# A nanobody at the surface of a DUF7347 protein

The target, a DUF7347 domain-containing protein from Nitrososphaerota: MIESMGDTQLRAKRTRIKILRAIVKKNGSACFSEIRTITGLSTGSIYYHLERMKNYVLKNSKYYVITKEGMDLLVEIDKRKDFALSTKLI

The starting nanobody: ELQLVESGGGLVQAGGSLTVSCAASGRISSNIVMGWSRQAPGKERELVAVIYPLGYTKYADTVKGRFTISRDNAKNTLYLQMNSLKPEDTAMYYCAARDFDDVDYTYWGQGTQVTVSG

Folding the sequences together gives this model.
């Protein structure tokens, strides 16, 4: 039962990363329909998470633009994979 | 399909500078991660510098501040500028690439030797 709160947070993080990666796939700027097509998420889910990612994604007219902070988040995840702690490359 | 060819390696004195290049042939998507790896004799290959989509870069601590990775998208060429070189930088330097969505680097060059003496 405690696992349901942890599962909810993990699911939210995975969804937000999915949205950010979709924007990166569109060279850093994507309209809503592009995000929906790439992620396969529902309209409600995409809006819910975008509203909670204002540090990571800015809306400019009809485009959602990934911020430096959004890219830092994605790159930090990849950095941990690329530079494993056991190799002392971090 | 993507082919990577390194060049620019050679012998350089400690404290010196050298730039190695990696020419990419074939199609490169905007979602490609590229990096430089090195392998010294008897050691495992290790990533030293990576460039991510939108120009974000990361470095191993051992080269941070001395090495600069960059990419010329018009020429499909990756660079590693190495300054303040040390004998421990002596290694075969490999260019590597992967899709941002993938974990494993699946494209590798043949390598170019960098030897730092003195």
């Amino acid at each position: 039962m405690i696992e349901s709160m942890g599962d909810t947070q993990l699911r939210a993080k995975r969804t937000r990363i999915k949205i950010l990666r979709a924007i990166v796939k569109k060279n850093g700027s994507a309209c809503f329909s592009e995000i929906r097509t790439i992620t396969g998420l529902s309209t409600g889910s995409i809006y819910y998470h975008l509203e909670r990612m204002k540090n990571y994604v800015l809306k400019n007219s009809k485009y959602y633009v990934i911020t430096k902070e959004g890219m830092d988040l994605l790159v930090e995840i990849d950095k941990r994979k690329d530079f494993a702690l056991s190799t002392k490359l971090i | 399909e993507l082919q990577l060819v390194e060049s620019g390696g050679g012998l350089v004195q400690a404290g010196g500078s050298l730039t190695v290049s990696c020419a990419a042939s074939g199609r490169i998507s905007s979602n490609i991660v590229m990096g430089w790896s090195r392998q010294a004799p008897g050691k495992e290959r290790e990533l030293v510098a990576v460039i991510y989509p939108l120009g974000y870069t990361k470095y191993a601590d051992t080269v941070k501040g001395r090495f600069t990775i960059s990419r010329d998208n018009a020429k499909n060429t990756l660079y590693l500028q190495m300054n303040s070189l040390k004998p421990e930088d002596t290694a075969m330097y490999y260019c590597a690439a992967r899709d941002f969505d993938d974990v494993d680097y699946t494209y590798w060059g043949q390598g170019t030797q960098v030897t730092v003496s003195g």

The site included the target's helical residues R21, V24 and K25, a helical stretch from K68 to K79, and loop residues such as N27, D82 and F83. The nanobody approached mainly through its CDR2 and CDR3 loops. Numbering runs sequentially along each chain, and every mutation belongs to the binder. All structures and binding effects came from computation rather than experiment.

## CDR3 and the target's acidic pair

The first mutant, V103P+Y105E+T106Y, was expected to make little difference. Binder position 103 left target K81 and position 105 lost its hydrogen bond to target D82. As the pose shifted, binder A96 and R98 reached target F83, perhaps offsetting these and other losses. The starting design remained the running best.

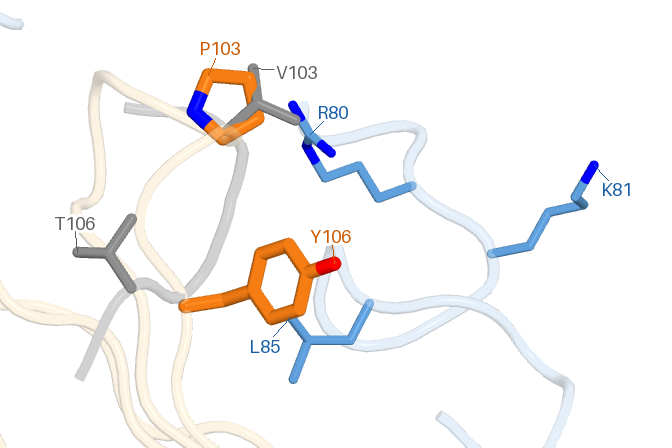
T106Y and V103P near target R80, K81 and L85, with old side chains gray, new ones orange and target residues blue. Dashes in these pictures mark polar contacts in a single prediction; the discussion ignores those that don't recur across predictions.

Y105N had a positive predicted effect and became the running best. The asparagine gave up the tyrosine's contacts with target D82, and binder R98 lost its salt bridge there, but in the shifted pose binder Y52 gained a hydrogen bond to target D78. The benefit was probably indirect, since the asparagine made no lasting contact.

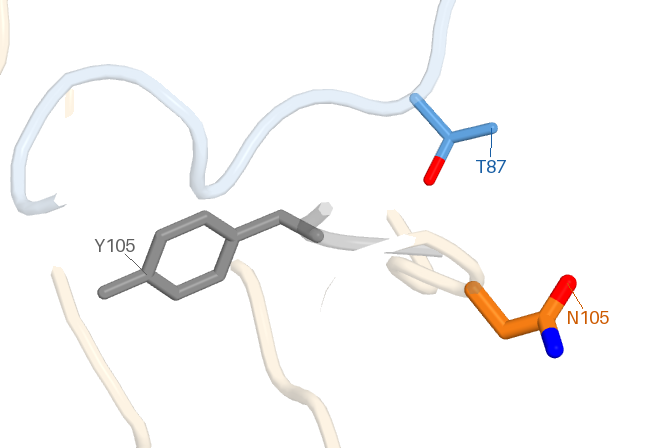
Y105N near target T87, with the old binder laid onto the new pose.

Y52L+R98G was expected to hurt greatly. Binder Y52 had rested against target V75 and hydrogen-bonded to D78, which also formed a salt bridge with binder R98. The mutant could not be placed reliably. Neither leucine nor glycine has a side chain suited to a carboxylate, a plausible cause, though their effects could not be separated.

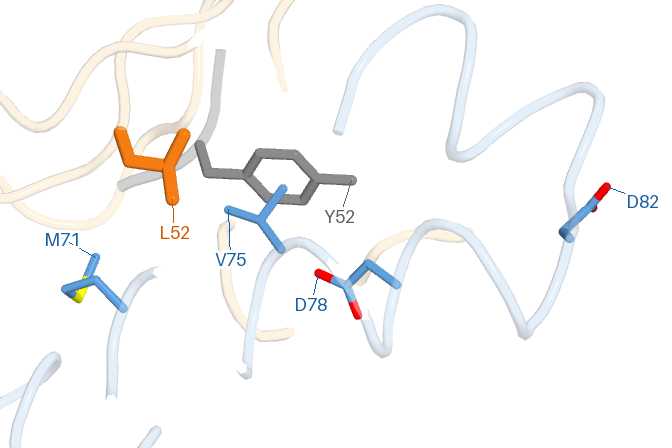
Y52L with target M71, V75, D78 and D82.

## Binder position 58 and CDR3

For K58Y, the predicted effect was negative. The side chain moved from target V75 to K79, while binder L47 lost contact with target D82 and binder F100 with target D78. Those losses may have outweighed the new packing.

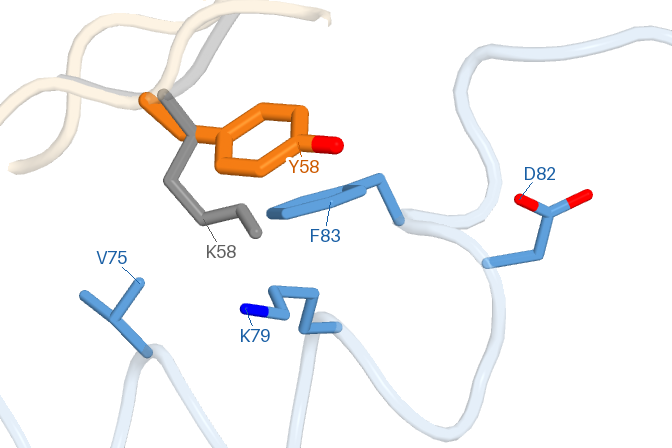
K58Y with target V75, K79, D82 and F83.

K58R was expected to be about neutral and was not kept. Arginine also exchanged target V75 for K79, but without losses elsewhere, suggesting that the exchange itself cost little.

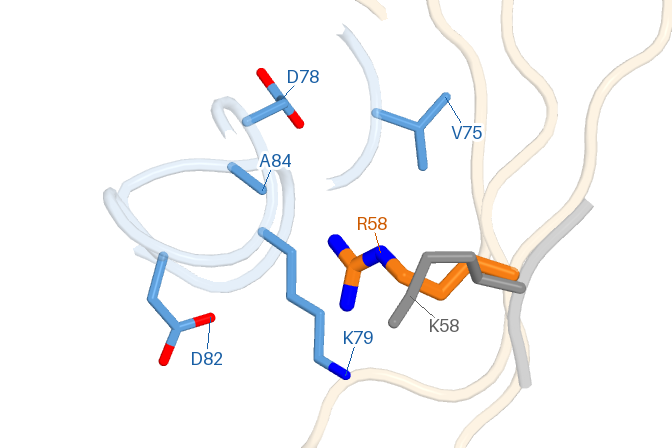
K58R among target V75, D78, K79 and D82.

K58Y+V103P was expected to hurt. The tyrosine again met target K79, the proline gave up the valine's faint contacts with target D78 and K81, and the pose shifted. The result resembled that of K58Y alone, leaving the proline's role unclear.

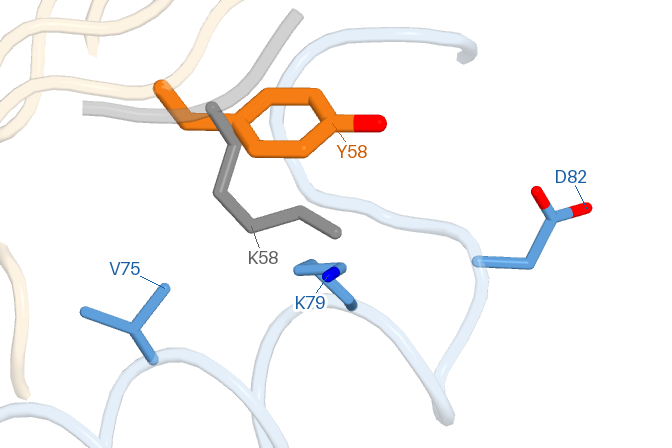
K58Y beside target V75, K79 and D82.

K58Y+F100Y+T106N was expected to help, and all three mutations joined Y105N in the running best. Binder Y58 lay against target K79, and binder N106 moved from target S86 to F83. The ring at binder position 100 kept target V24 but traded L74 and D78 for R21. Elsewhere, binder Y52 swapped its hydrogen bond to target D78 for one to the K79 backbone, and binder R98 regained its salt bridge with target D82. Because K58Y alone had been unfavorable, one or both accompanying mutations presumably made the difference.

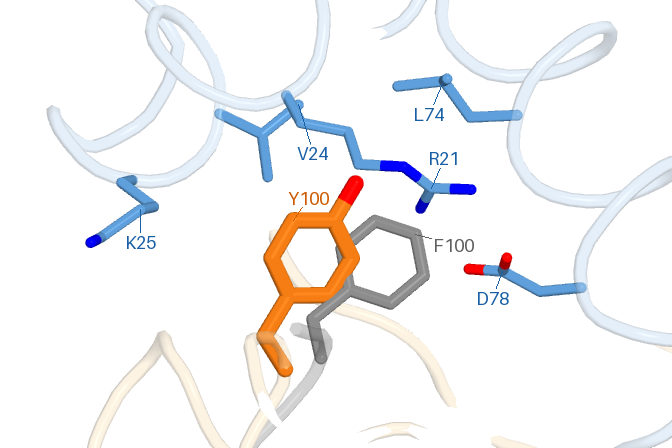
F100Y with target R21, V24, K25, L74 and D78.

## CDR1 and the edge of CDR3

The predicted effect of M34W+V103Q+N105L was negative. The glutamine gained a hydrogen bond to target K81, but neither new hydrophobic residue held a contact, and binder S37 lost its hydrogen bond to the backbone of target F83. The bulky tryptophan may have disturbed that region, though it was never tried alone.

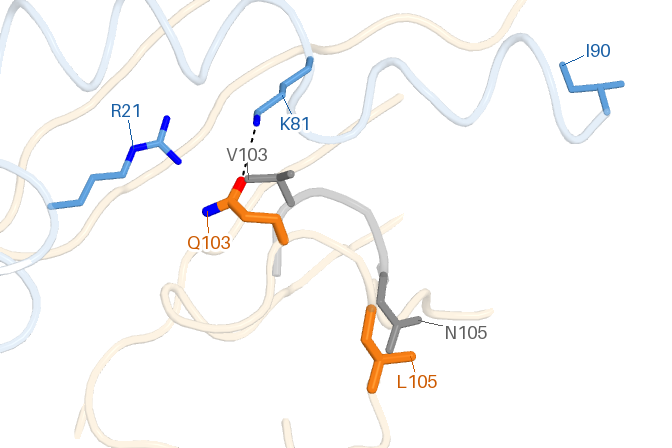
V103Q and N105L with target R21, K81 and I90.

S30T was expected to leave binding essentially unchanged and was not carried forward. Neither serine nor threonine engaged the target consistently.

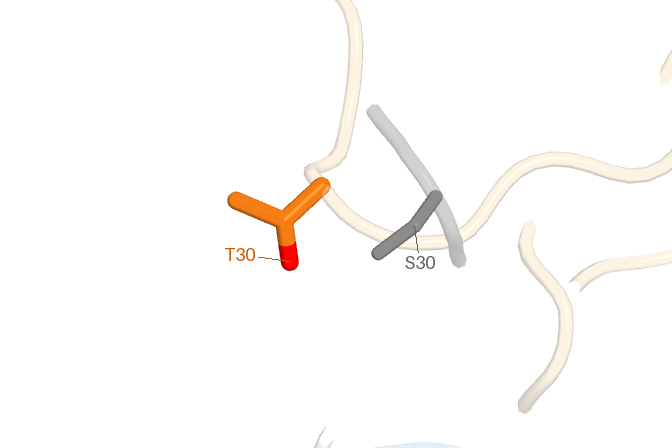
S30T, with the old binder laid onto the new pose and no target residue close enough to draw.

## CDR2 and its neighboring loops

Y58E had a strongly negative predicted effect. The glutamate kept contact with target K79, added a salt bridge to it and reached V75. However, binder Y52 lost its hydrogen bonds to target D82 and the K79 backbone, and binder S37 lost its bond to the target's F83 backbone. An attractive charge pair apparently could not repay the disruption around it.

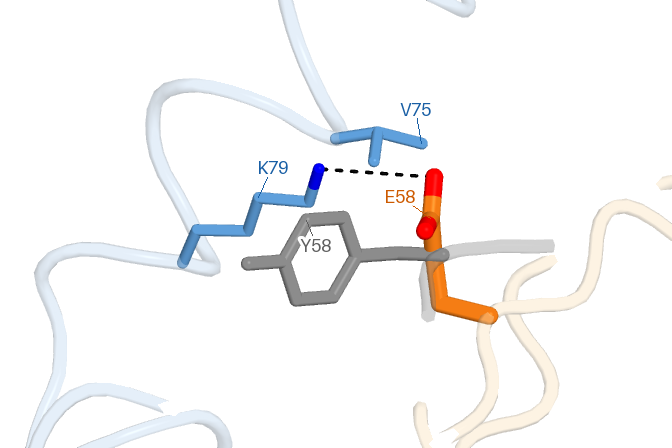
Y58E beside target V75 and K79.

Y52V+Y100N+N106S was expected to hurt severely. No dependable pose emerged. The original side chains had spanned the site, from target R21 and V24 to D82 and F83, so shrinking all three probably removed too much packing and hydrogen bonding.

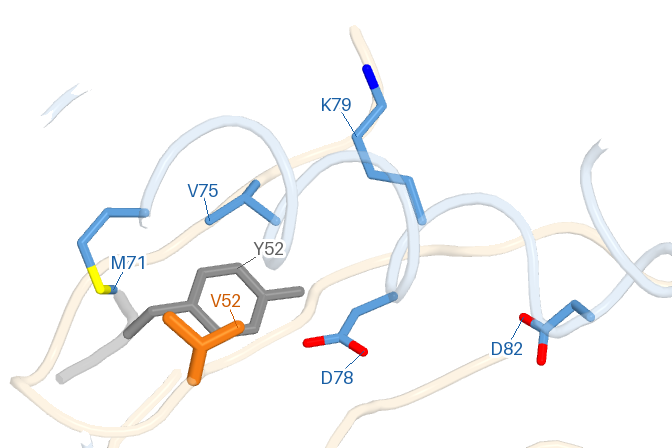
Y52V with target M71, V75, D78, K79 and D82.

With N31P+Y58K+N105K, the predicted effect was large and negative. The restored lysine at binder position 58 moved from target K79 back to V75, the proline lost glancing contacts with target V24 and K25, and binder position 105 stayed unengaged. These modest changes did not explain so large a penalty.

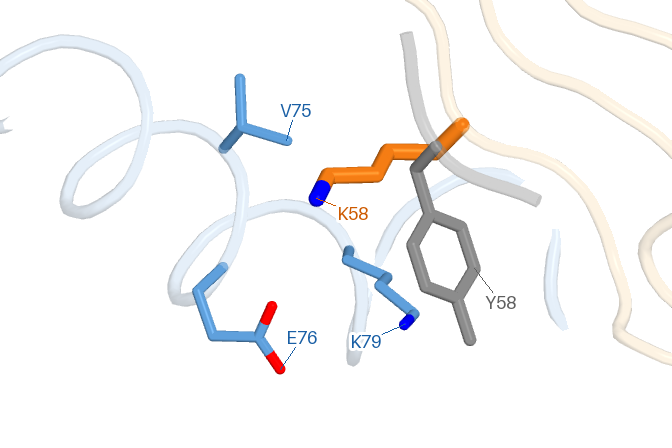
Y58K near target V75, E76 and K79.

N31W was expected to hurt. Where asparagine had only grazed target V24 and K25, tryptophan pressed against both and against N27, while binder L54 lost target G28. The ring may have crowded this edge of the site.

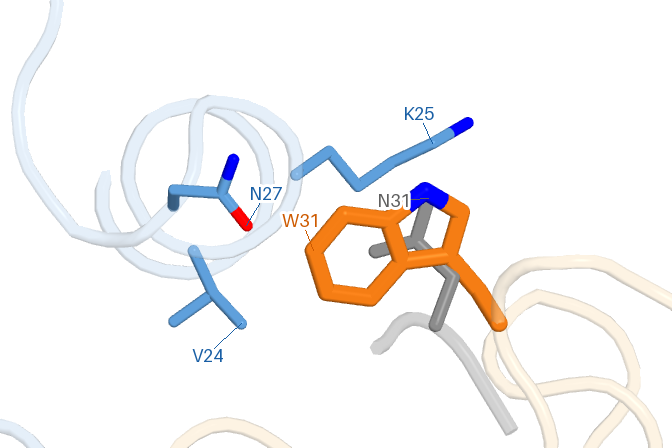
N31W with target V24, K25 and N27.

S30L+Y58Q was predicted to have a strongly negative effect. The leucine made no lasting contact, the glutamine touched target V75 as well as K79, and binder Y56 lost target K68. Together with Y58E, this suggested that the interface had come to depend on binder Y58, although a cost from the leucine could not be excluded.

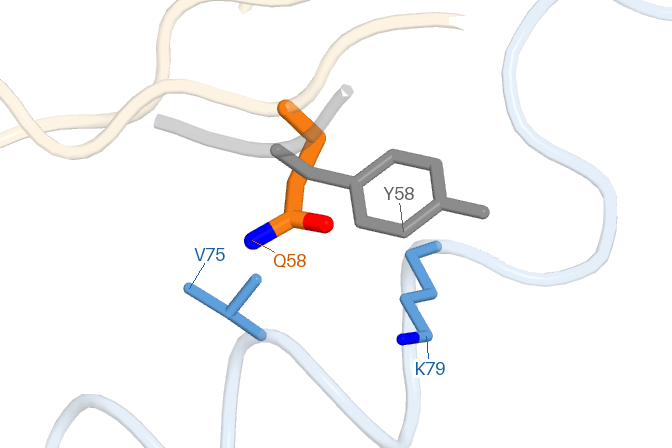
Y58Q beside target V75 and K79.

L54N+Y56I was expected to hurt greatly. Binder L54 had covered target N27, G28 and M71, and binder Y56 had lain against target K68 and M71. The mutant had no reliable placement, perhaps because a polar amide and a smaller branched side chain covered the nonpolar methionine poorly.

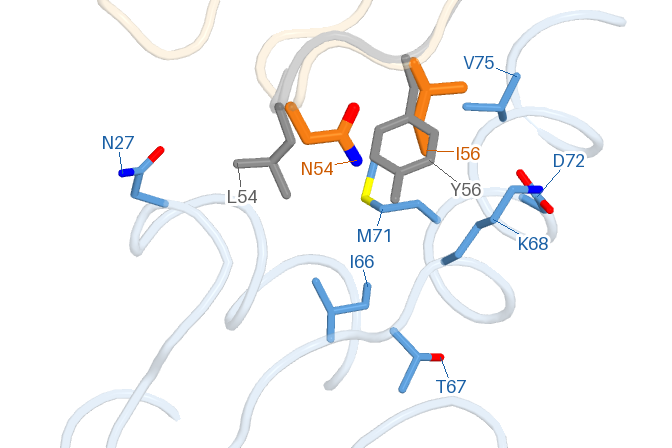
L54N and Y56I near target N27, K68, M71 and V75, with the mutant laid onto the earlier design's pose.

For S30D+V33I+Y58K, the predicted effect was sharply negative. Binder V33 had touched target F83 and binder Y58 had touched target K79, whereas binder S30 had no steady partner. Without a trustworthy pose the cause remained open, though this was another unfavorable mutant lacking Y58.

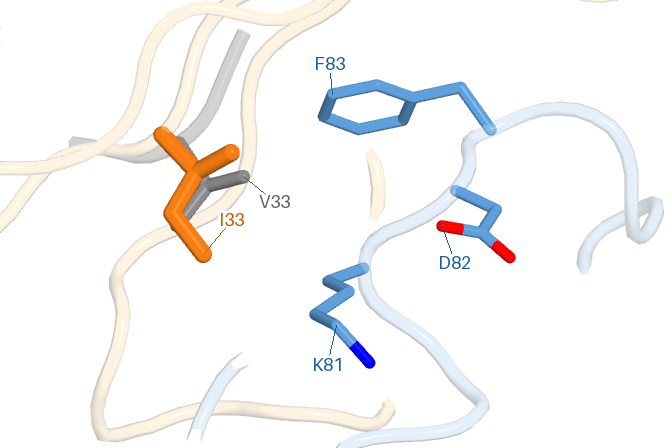
V33I with target K81, D82 and F83.

## Across CDR2 and CDR3

G55D+A97L was expected to help, and both mutations entered the running best. Binder position 55 still had no steady contact, and the leucine only brushed target F83, as the alanine had. Binder Y100 gained a hydrogen bond to target R21, so one or both mutations may have acted by adjusting loop shape.

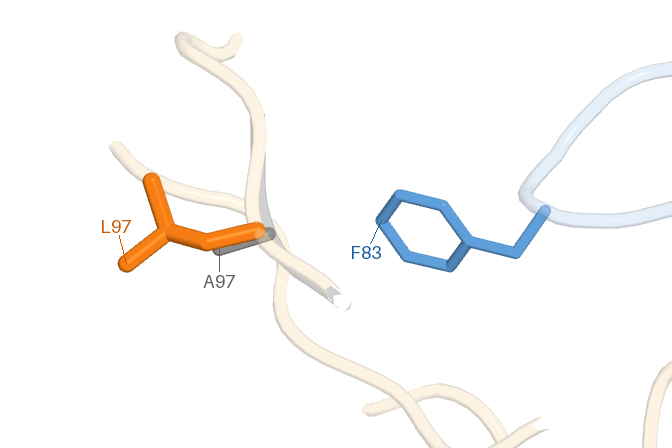
A97L beside target F83.

Y52V+Y58F+D101K had a large negative predicted effect. The mutant could not be positioned with confidence. It lacked the ring and hydroxyl that binder Y52 had presented to target V75, D78, K79 and D82, and it replaced the acidic partner of target K25 with a like charge. Either change could have been costly, and the role of binder Y58's hydroxyl remained unresolved.

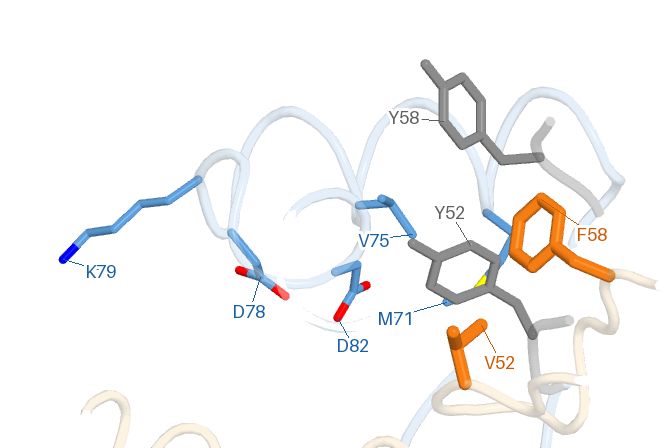
Y52V and Y58F with target M71, V75, D78, K79 and D82.

## The whole interface

The overall best design carried G55D+K58Y+A97L+F100Y+Y105N+T106N. Its predicted improvement over the start was large, and its interface was modelled with confidence.

Its sequence: ELQLVESGGGLVQAGGSLTVSCAASGRISSNIVMGWSRQAPGKERELVAVIYPLDYTYYADTVKGRFTISRDNAKNTLYLQMNSLKPEDTAMYYCALRDYDDVDNNYWGQGTQVTVSG

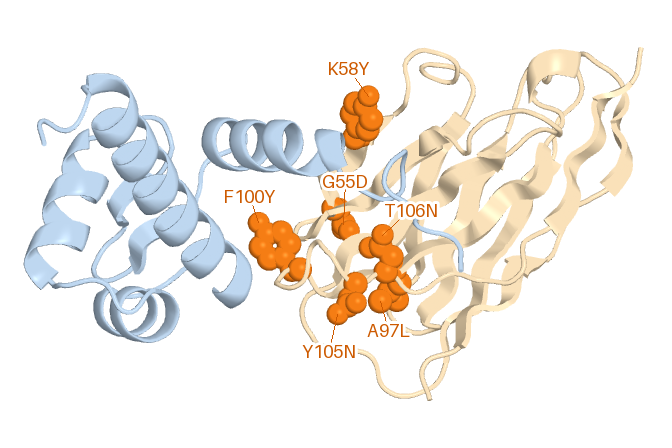
The final complex, with the target pale blue, the binder pale orange and side chains that differ from the start as orange spheres.

The predictions favored a binder that surrounded target F83 with mostly nonpolar groups, including binder V33, L47, V50, A96 and W108, while binder S37 hydrogen-bonded to its backbone. Target D78 and D82 were best met by a hydrogen-bonding aromatic at binder position 52 and a positive charge at 98. Target M71 suited the hydrophobic cover of binder L54 and Y56, and target R21, V24 and K25 suited a tyrosine at binder position 100 beside an acid at 101. Much of this evidence came from combined mutations, so individual contributions remained inferences.

Tyrosine at binder position 58, against target K79, was favored only in designs that also carried F100Y+T106N. The predictions argued against replacing it in that setting, stripping out the other interface tyrosines, or placing tryptophan at binder position 31. They also warned against judging a mutation by its own new salt bridge or hydrogen bond when established contacts were lost elsewhere.